# Nanobody mutations against an Actinomycetota methyltransferase family protein

The target is a methyltransferase family protein from Actinomycetota.

Target sequence, possibly a single domain: MNRRQSYVRRIRSSIAANLQVASGAVKPPVLNTELRRRVGGLWDEMGQIQIDFLIDHGLEPSSYFLDFGCGVMRAGRHIVRYLDEGHYCGVDIDESMIIGGAAQLTEDKLSSKNARLRVSREIDVNFGNPFDFAIAQSVFTHLPINTIWHCLSNISEVLAPDGVFYATFFRGPEGAERFAPIQQPCLEGRVSVRTFADENPYHYSPMDFARMCENLPLEIEDIGDWGHPRGQQMMAFKRT

Starting nanobody, numbered sequentially along the chain: EVQLVESGGGLVQAGGSLRLSCVASGINLYQNIIAWYRQPPGNERDWVATIFRDSTLYADSVKGRFTVSRDNAKNTLYLQMNSLEPEDTATYYCWDFNNDIWGQGTLVTVSS

Co-folded model of the target and the binder:
Amino acid sequence: MNRRQSYVRRIRSSIAANLQVASGAVKPPVLNTELRRRVGGLWDEMGQIQIDFLIDHGLEPSSYFLDFGCGVMRAGRHIVRYLDEGHYCGVDIDESMIIGGAAQLTEDKLSSKNARLRVSREIDVNFGNPFDFAIAQSVFTHLPINTIWHCLSNISEVLAPDGVFYATFFRGPEGAERFAPIQQPCLEGRVSVRTFADENPYHYSPMDFARMCENLPLEIEDIGDWGHPRGQQMMAFKRT
Amino acid sequence: EVQLVESGGGLVQAGGSLRLSCVASGINLYQNIIAWYRQPPGNERDWVATIFRDSTLYADSVKGRFTVSRDNAKNTLYLQMNSLEPEDTATYYCWDFNNDIWGQGTLVTVSS
Repeated sequence: MNRRQSYVRRIRSSIAANLQVASGAVKPPVLNTELRRRVGGLWDEMGQIQIDFLIDHGLEPSSYFLDFGCGVMRAGRHIVRYLDEGHYCGVDIDESMIIGGAAQLTEDKLSSKNARLRVSREIDVNFGNPFDFAIAQSVFTHLPINTIWHCLSNISEVLAPDGVFYATFFRGPEGAERFAPIQQPCLEGRVSVRTFADENPYHYSPMDFARMCENLPLEIEDIGDWGHPRGQQMMAFKRT
Repeated sequence: EVQLVESGGGLVQAGGSLRLSCVASGINLYQNIIAWYRQPPGNERDWVATIFRDSTLYADSVKGRFTVSRDNAKNTLYLQMNSLEPEDTATYYCWDFNNDIWGQGTLVTVSS
């Protein structure tokens, strides 16, 4: 199985697990936004944390924004609500994520925001405009290093001058101790995630990202802890 | 006023093909989430396929046999049904998720 096919299967498995919790509705699971809301209380909390972080770091309604791995819009809907019409762009590799996300925005009365949602089967993030900000939340945690490197290369080409790409990751050590599994810290009452250097879900060090960016027009900043309930930390990649 | 009108139903032999149409007025089919459903005689409506812009999704029972397409200039949605089986016998509806509007349906009968 190649890396793109593995990435697609991991994303589809996440959707299937979330949408199978409540069956029997007339609507297909992909269009059942109530089911997603009932399952995803943590996800709504994370969406608020995400938009607060972005606003604190300079996101304005007039900003052009790329949501890389937008999923079914549990977090992204808060960004859509904040931004001006047509300023949100979201990509996901799975058509069911895009359709589910569109259904979420419709149910939230956000259709007039004209969010630009697209399936990106080849890590294509070009919507024809540069982005002031971009985010990948809980995306790099599922990707091997060479796939992350490819994503950074493509995103660097679509960031505006001084634009910033934020990505969450699980932190791991730099040296050989990285190959031991890590039980990641989390908020009290949450299930801790066990991460690995060489299988999904992955952990990475800041030096891993620094090496990927050596020949890209990106400078990194280790933001670190940003209040994520399951211990994911934030890395910033600023277009140079 | 939003209206969806299905057509193209009829009697077909097993293994045959039909193409259904759903003509919309009062909405832009490209901008909305539109689905095909079917209701077998005496049964509940079953989801068949959904289209949103350039994204499509199919029920497992029809994957590889049915294809949804859209003609934006005619504001018309199509369901191409190939390799039809008697179990495909149903009234087929298009549904606009955004407005919760159903068409009146078109009957497809697949004989053995």

All structures and binding effects described here are computed predictions, and none has been measured.

## CDR3 and CDR1 at the target helix

The F97L variant of the binder is predicted to lose much of its affinity. In the starting design, F97 of CDR3 rests against target A103, T106 and E107. With leucine there, no reliable complex emerges, so there are no new contacts to explain the loss. F97 stays.

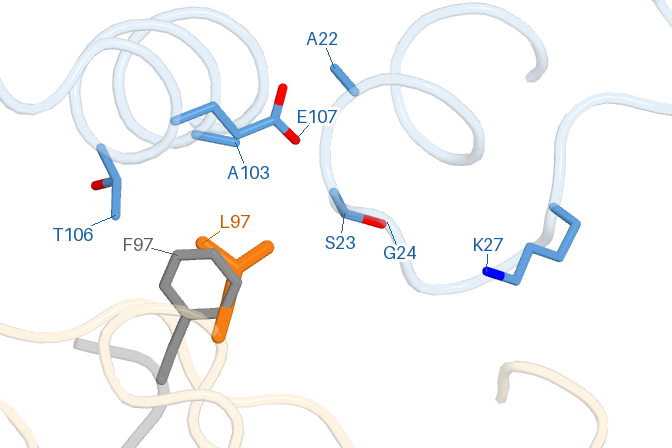
F97L near target A103, T106 and E107, with the old side chain gray, the new one orange and target residues blue. Here and below, any dashes link polar atoms that lie close in one sampled model; some don't hold up in repeat predictions, and the text doesn't count them.

For I33H+N98Q, predicted binding deteriorates sharply. Binder I33 in CDR1 covers target A102 and A103, while binder N98 in CDR3 lies against target T106. The variant cannot be placed with confidence. A polar histidine may suit the alanine surface poorly, but the effects of the two mutations cannot be separated, and both are dropped.

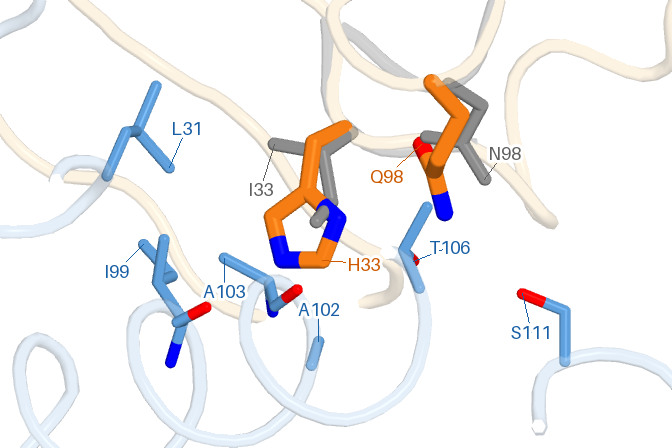
I33H+N98Q laid onto the earlier design's pose, near target A102, A103, T106 and S111.

## CDR2 between the target helix and strand

Against the best design so far, S55V is predicted to give a better binder. The CDR2 serine touches target E95 and I99. Valine keeps these contacts and also reaches V119 on the target strand, while the binder repositions and its F52 leaves target I98. Replacing a hydroxyl with a branched hydrocarbon probably suits this largely nonpolar spot. S55V is carried forward.

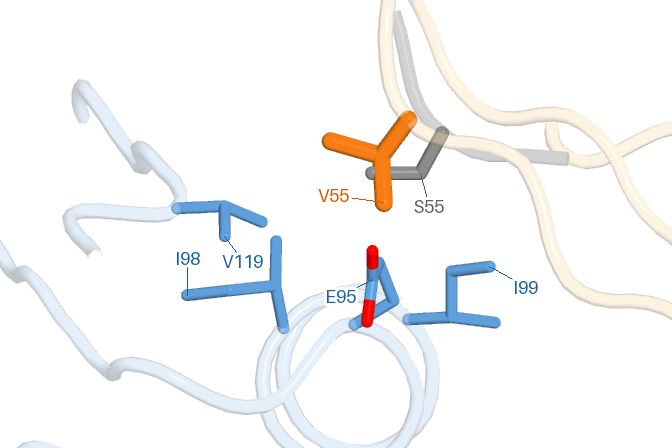
S55V among target E95, I98, I99 and V119.

With T50Q, modelled affinity for the target falls steeply. Binder T50 sits against target I99, and the glutamine variant yields no dependable binding arrangement. A longer polar side chain may be hard to fit beside that isoleucine. T50 is retained.

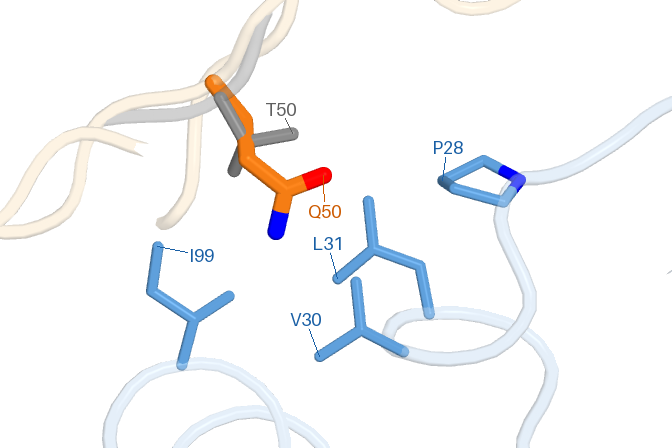
T50Q laid onto the earlier design's pose, near target P28, V30, L31 and I99.

The I34M+R53Q candidate is predicted to bind the target more tightly. Binder position 34 in CDR1 makes no stable target contact as either residue. In CDR2, R53 hydrogen-bonds to the backbone of target A115, and Q53 bonds to the backbones of both A115 and L117. Binder Q31 also gains contact with target N114, binder F52 with target L117, and binder V55 with target I98.

An amide can both donate and accept hydrogen bonds, which plausibly suits an exposed stretch of backbone. An indirect contribution from M34 remains possible, however, and both mutations are carried forward.

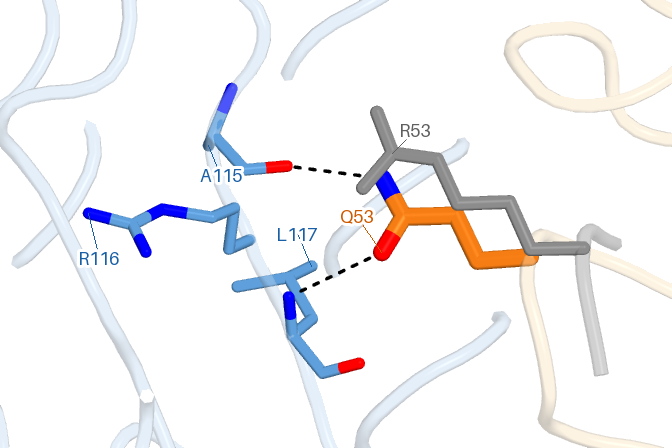
R53Q beside target A115, R116 and L117.

Once F52I is made, the predicted interaction is weakened. Binder F52 spans target A102 on the helix and L117 on the strand, whereas isoleucine reaches only A102. The binder shifts and its V55 meets target R118, apparently without making up the difference. The ring's reach seems useful here, and F52 stays.

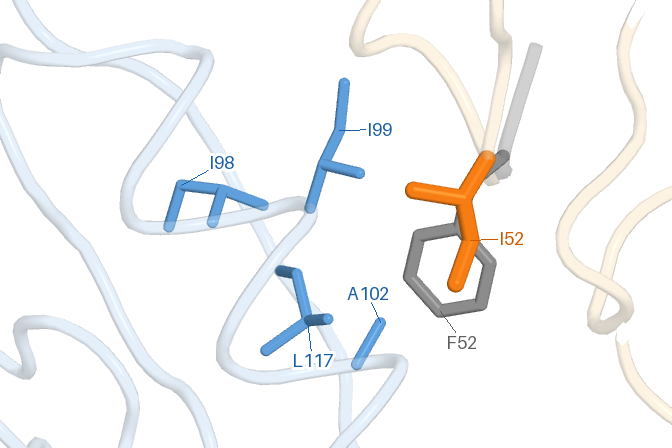
F52I near target I98, I99, A102 and L117.

The Q53Y+L57Y variant suffers a large loss of predicted affinity. It replaces binder Q53, with its bonds to the backbone of target A115 and L117, and binder L57, which lies against target S96 and I99. No credible complex is obtained. Either bulky ring could be responsible, and neither is kept.

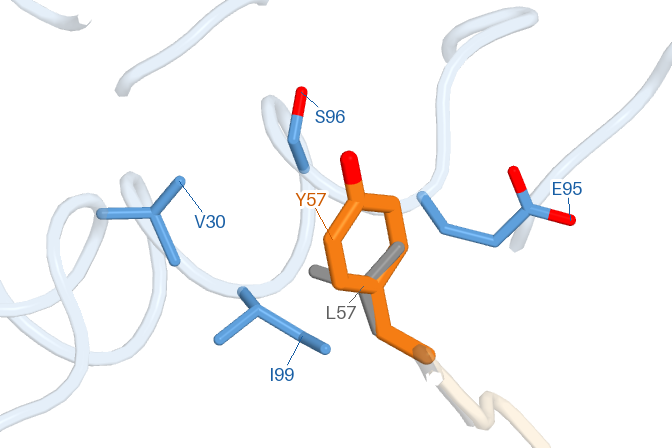
L57Y from the double mutant, laid onto the earlier design's pose near target V30, E95, S96 and I99.

## CDR1 and CDR2 along the helix face

For I33F, computed binding deteriorates severely. Phenylalanine keeps the isoleucine's contacts with target A102 and A103 and adds target L19 and I99, but the binder moves. Its framework residue Y37 bonds to the backbone of target L19 and touches target S23, and the backbone of its R45 bonds to S23. Meanwhile binder N98 loses its packing against target T106.

The ring may be too large for the close fit over the alanines, so that the added contacts reflect a less favorable placement. I33 is retained.

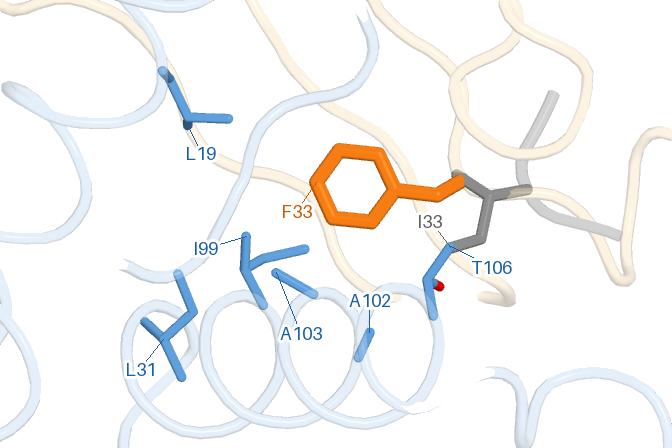
I33F near target L19, I99, A102 and A103.

Compared with the best design so far, L57Y alone is predicted to give a much poorer binder. Leucine touches target S96 and I99; tyrosine keeps S96 but exchanges I99 for target V30 and E95. The rigid ring seems to fit this site less well than the branched leucine. This mutation could by itself account for the result of Q53Y+L57Y, leaving the effect of Q53Y unknown. L57 stays.

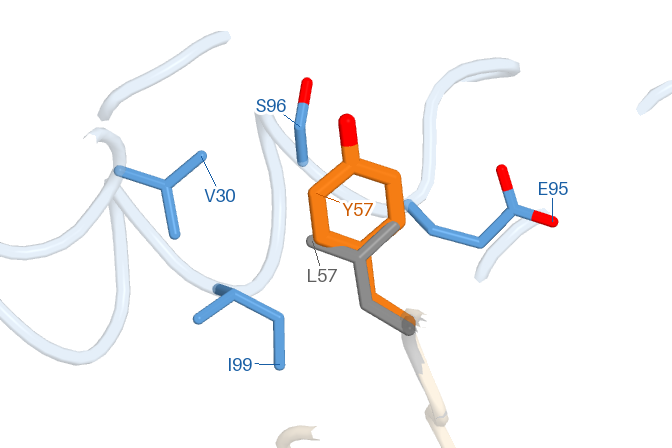
L57Y near target V30, E95, S96 and I99.

## The CDR3 and CDR2 sides of the interface

With N98D, the binder's expected affinity falls. Binder N98 lies against target T106 and hydrogen-bonds to it. Aspartate does the same and adds a bond to target S111. As the binder shifts, its Q31 bonds to target N114, but its L57 loses target I99. The cost of partly burying a negative charge may outweigh the added hydrogen bonds. N98D is not adopted.

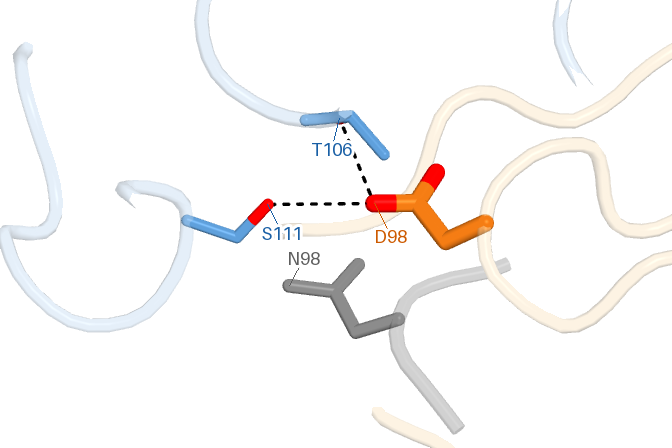
N98D beside target T106 and S111.

The F52W+V55E candidate is predicted to bind far more loosely. Binder F52 contacts target A102 and L117, and binder V55 nestles among target E95, I98, I99 and V119. The variant has no trustworthy placement. Tryptophan may crowd the site, and glutamate would bring a negative charge among nonpolar residues and close to target E95. Neither effect is isolated, and both mutations are discarded.

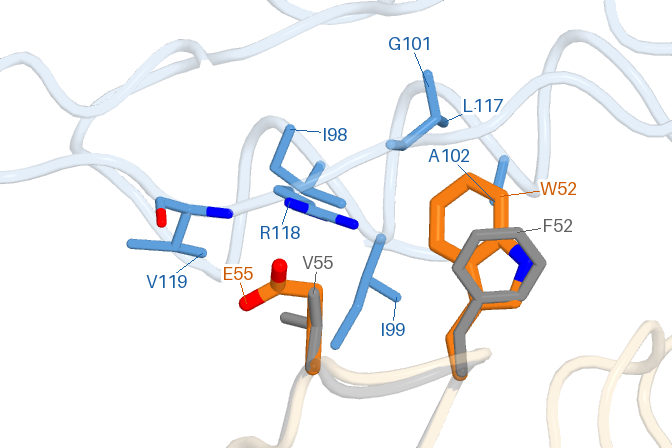
F52W+V55E laid onto the earlier design's pose, near target I98, I99, A102, L117 and V119.

Once N98V is made, the modelled interaction is undermined. Valine still touches target T106 but cannot form the asparagine's side-chain hydrogen bond, and binder L57 again loses target I99. Together with N98D, this suggests that the position prefers a polar but uncharged group. N98 is kept.

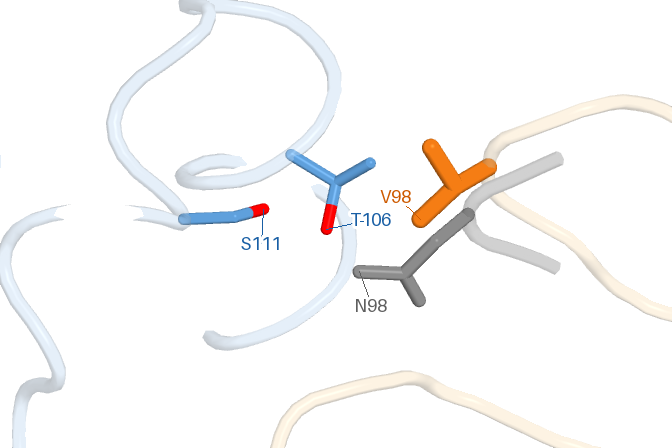
N98V beside target T106 and S111.

The W95K variant loses predicted affinity. Binder W95 in CDR3 only grazes target K27 and L31, and lysine makes no lasting target contact. The effects spread further: the binder moves, its F97 leaves target A103 and T106, and its Q31 leaves target N114. The tryptophan may help to position the binder more than its light contacts suggest, and it stays.

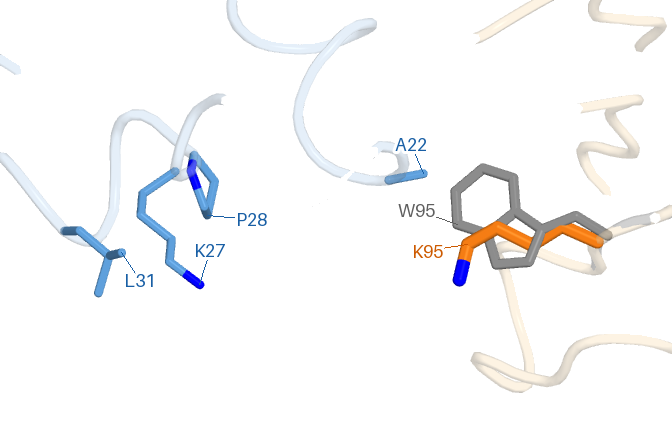
W95K near target A22, K27, P28 and L31.

For Q53V, predicted binding deteriorates. Valine cannot reproduce the glutamine's hydrogen bonds to the backbone of target A115 and L117, and it finds no stable contact of its own. In the shifted complex, binder F52 gains target I98 while binder Q31 loses target N114. This supports the inference that the amide helps anchor CDR2 to the strand. Q53 is retained.

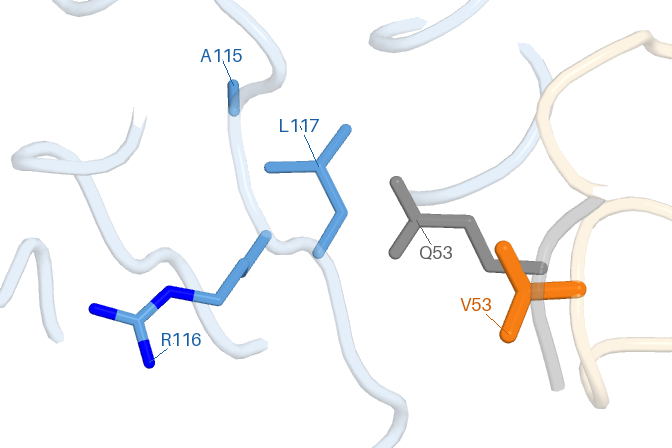
Q53V beside target A115, R116 and L117.

Against the best design so far, L57F is predicted to give a poorer binder. Phenylalanine keeps the leucine's contact with target S96 but loses target I99, and the binder shifts. The penalty is smaller than with tyrosine. Both results point to a poor fit for a ring, which the hydroxyl may aggravate. L57 stays.

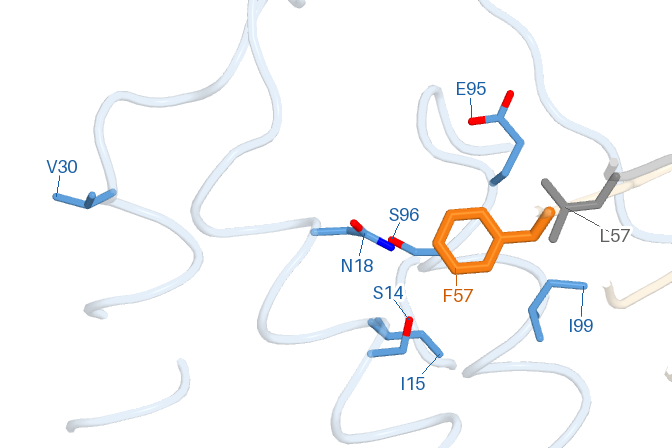
L57F near target V30, E95, S96 and I99.

## CDR3 and CDR1 around target T106 and N114

With F97A, modelled affinity for the target rises. At this stage binder F97 contacts target L31, A103 and T106, whereas alanine only brushes target I15 and T106, and the binder settles into a different position. Removing the ring may let the surrounding surfaces fit better, although the contacts alone do not explain the gain. Smaller is not necessarily better here, since F97L was predicted to bind far more weakly, albeit in the starting design. F97A is carried forward.

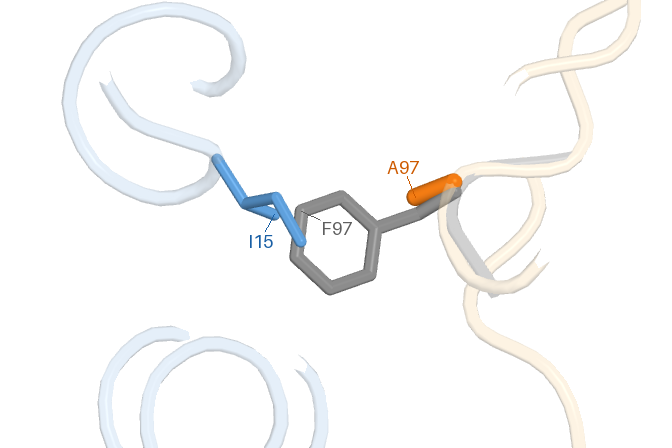
F97A near target I15, with the old binder laid onto the new pose.

The Q31L candidate is predicted to bind the target more loosely. Glutamine and leucine at this CDR1 position both lie against target N114, although the binder shifts. The contacts give no clear cause; an amide may simply be a better neighbor for the polar asparagine. Q31 is retained.

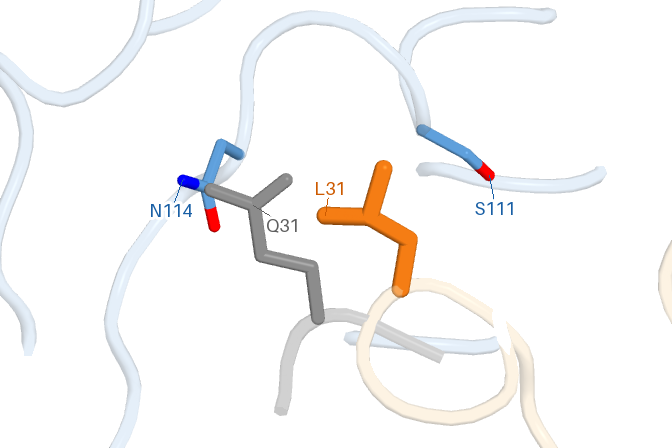
Q31L near target S111 and N114.

## The resulting design and the target's preferences

The best design overall carries I34M+R53Q+S55V+F97A. It is predicted to bind far better than the starting nanobody, and its interface is modelled with confidence.

Final sequence: EVQLVESGGGLVQAGGSLRLSCVASGINLYQNIMAWYRQPPGNERDWVATIFQDVTLYADSVKGRFTVSRDNAKNTLYLQMNSLEPEDTATYYCWDANNDIWGQGTLVTVSS

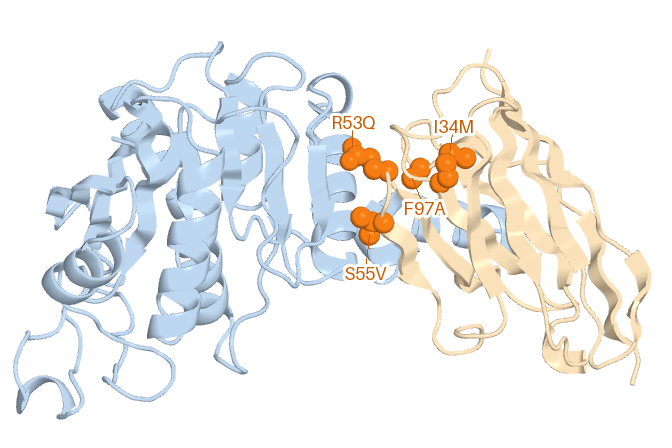
The whole final complex, with the target pale blue, the binder pale orange and the side chains that differ from the start as orange spheres.

The predictions favor a closely fitted, mostly nonpolar surface against the target helix running from E95 to T106. Binder I33 covers target A102 and A103, and binder T50 meets target L19 and I99. Binder L57 rests on target S96, though it no longer reaches I99 in the final complex. Two binder residues bridge the helix and the neighboring strand: a phenylalanine at 52 reaches target A102 and L117, and a small hydrophobic valine at 55 sits among target E95, I98, I99 and V119.

Around this core, the predictions favor neutral amides. Binder Q53 hydrogen-bonds to the backbone of target A115 and L117, and binder Q31 lies against target N114. Binder N98 rests on target T106 and now bonds to target S111. Alanine is the preferred residue among those tried at binder position 97. In the final complex, binder W95 lies against target N18 and L19, and framework Y37 bonds to the backbone of target N18. M34 accompanies Q53 but has no separately established role.

The predictions disfavor aromatic rings at binder positions 33 and 57, glutamine at 50, isoleucine at 52, lysine at 95, leucine at 97 and aspartate at 98. They also disfavor the aliphatic replacements tried for the amides at 31, 53 and 98. Extra contacts alone are a poor guide on this target: I33F and N98D add them and lose predicted affinity, while F97A gives up direct contact and gains it.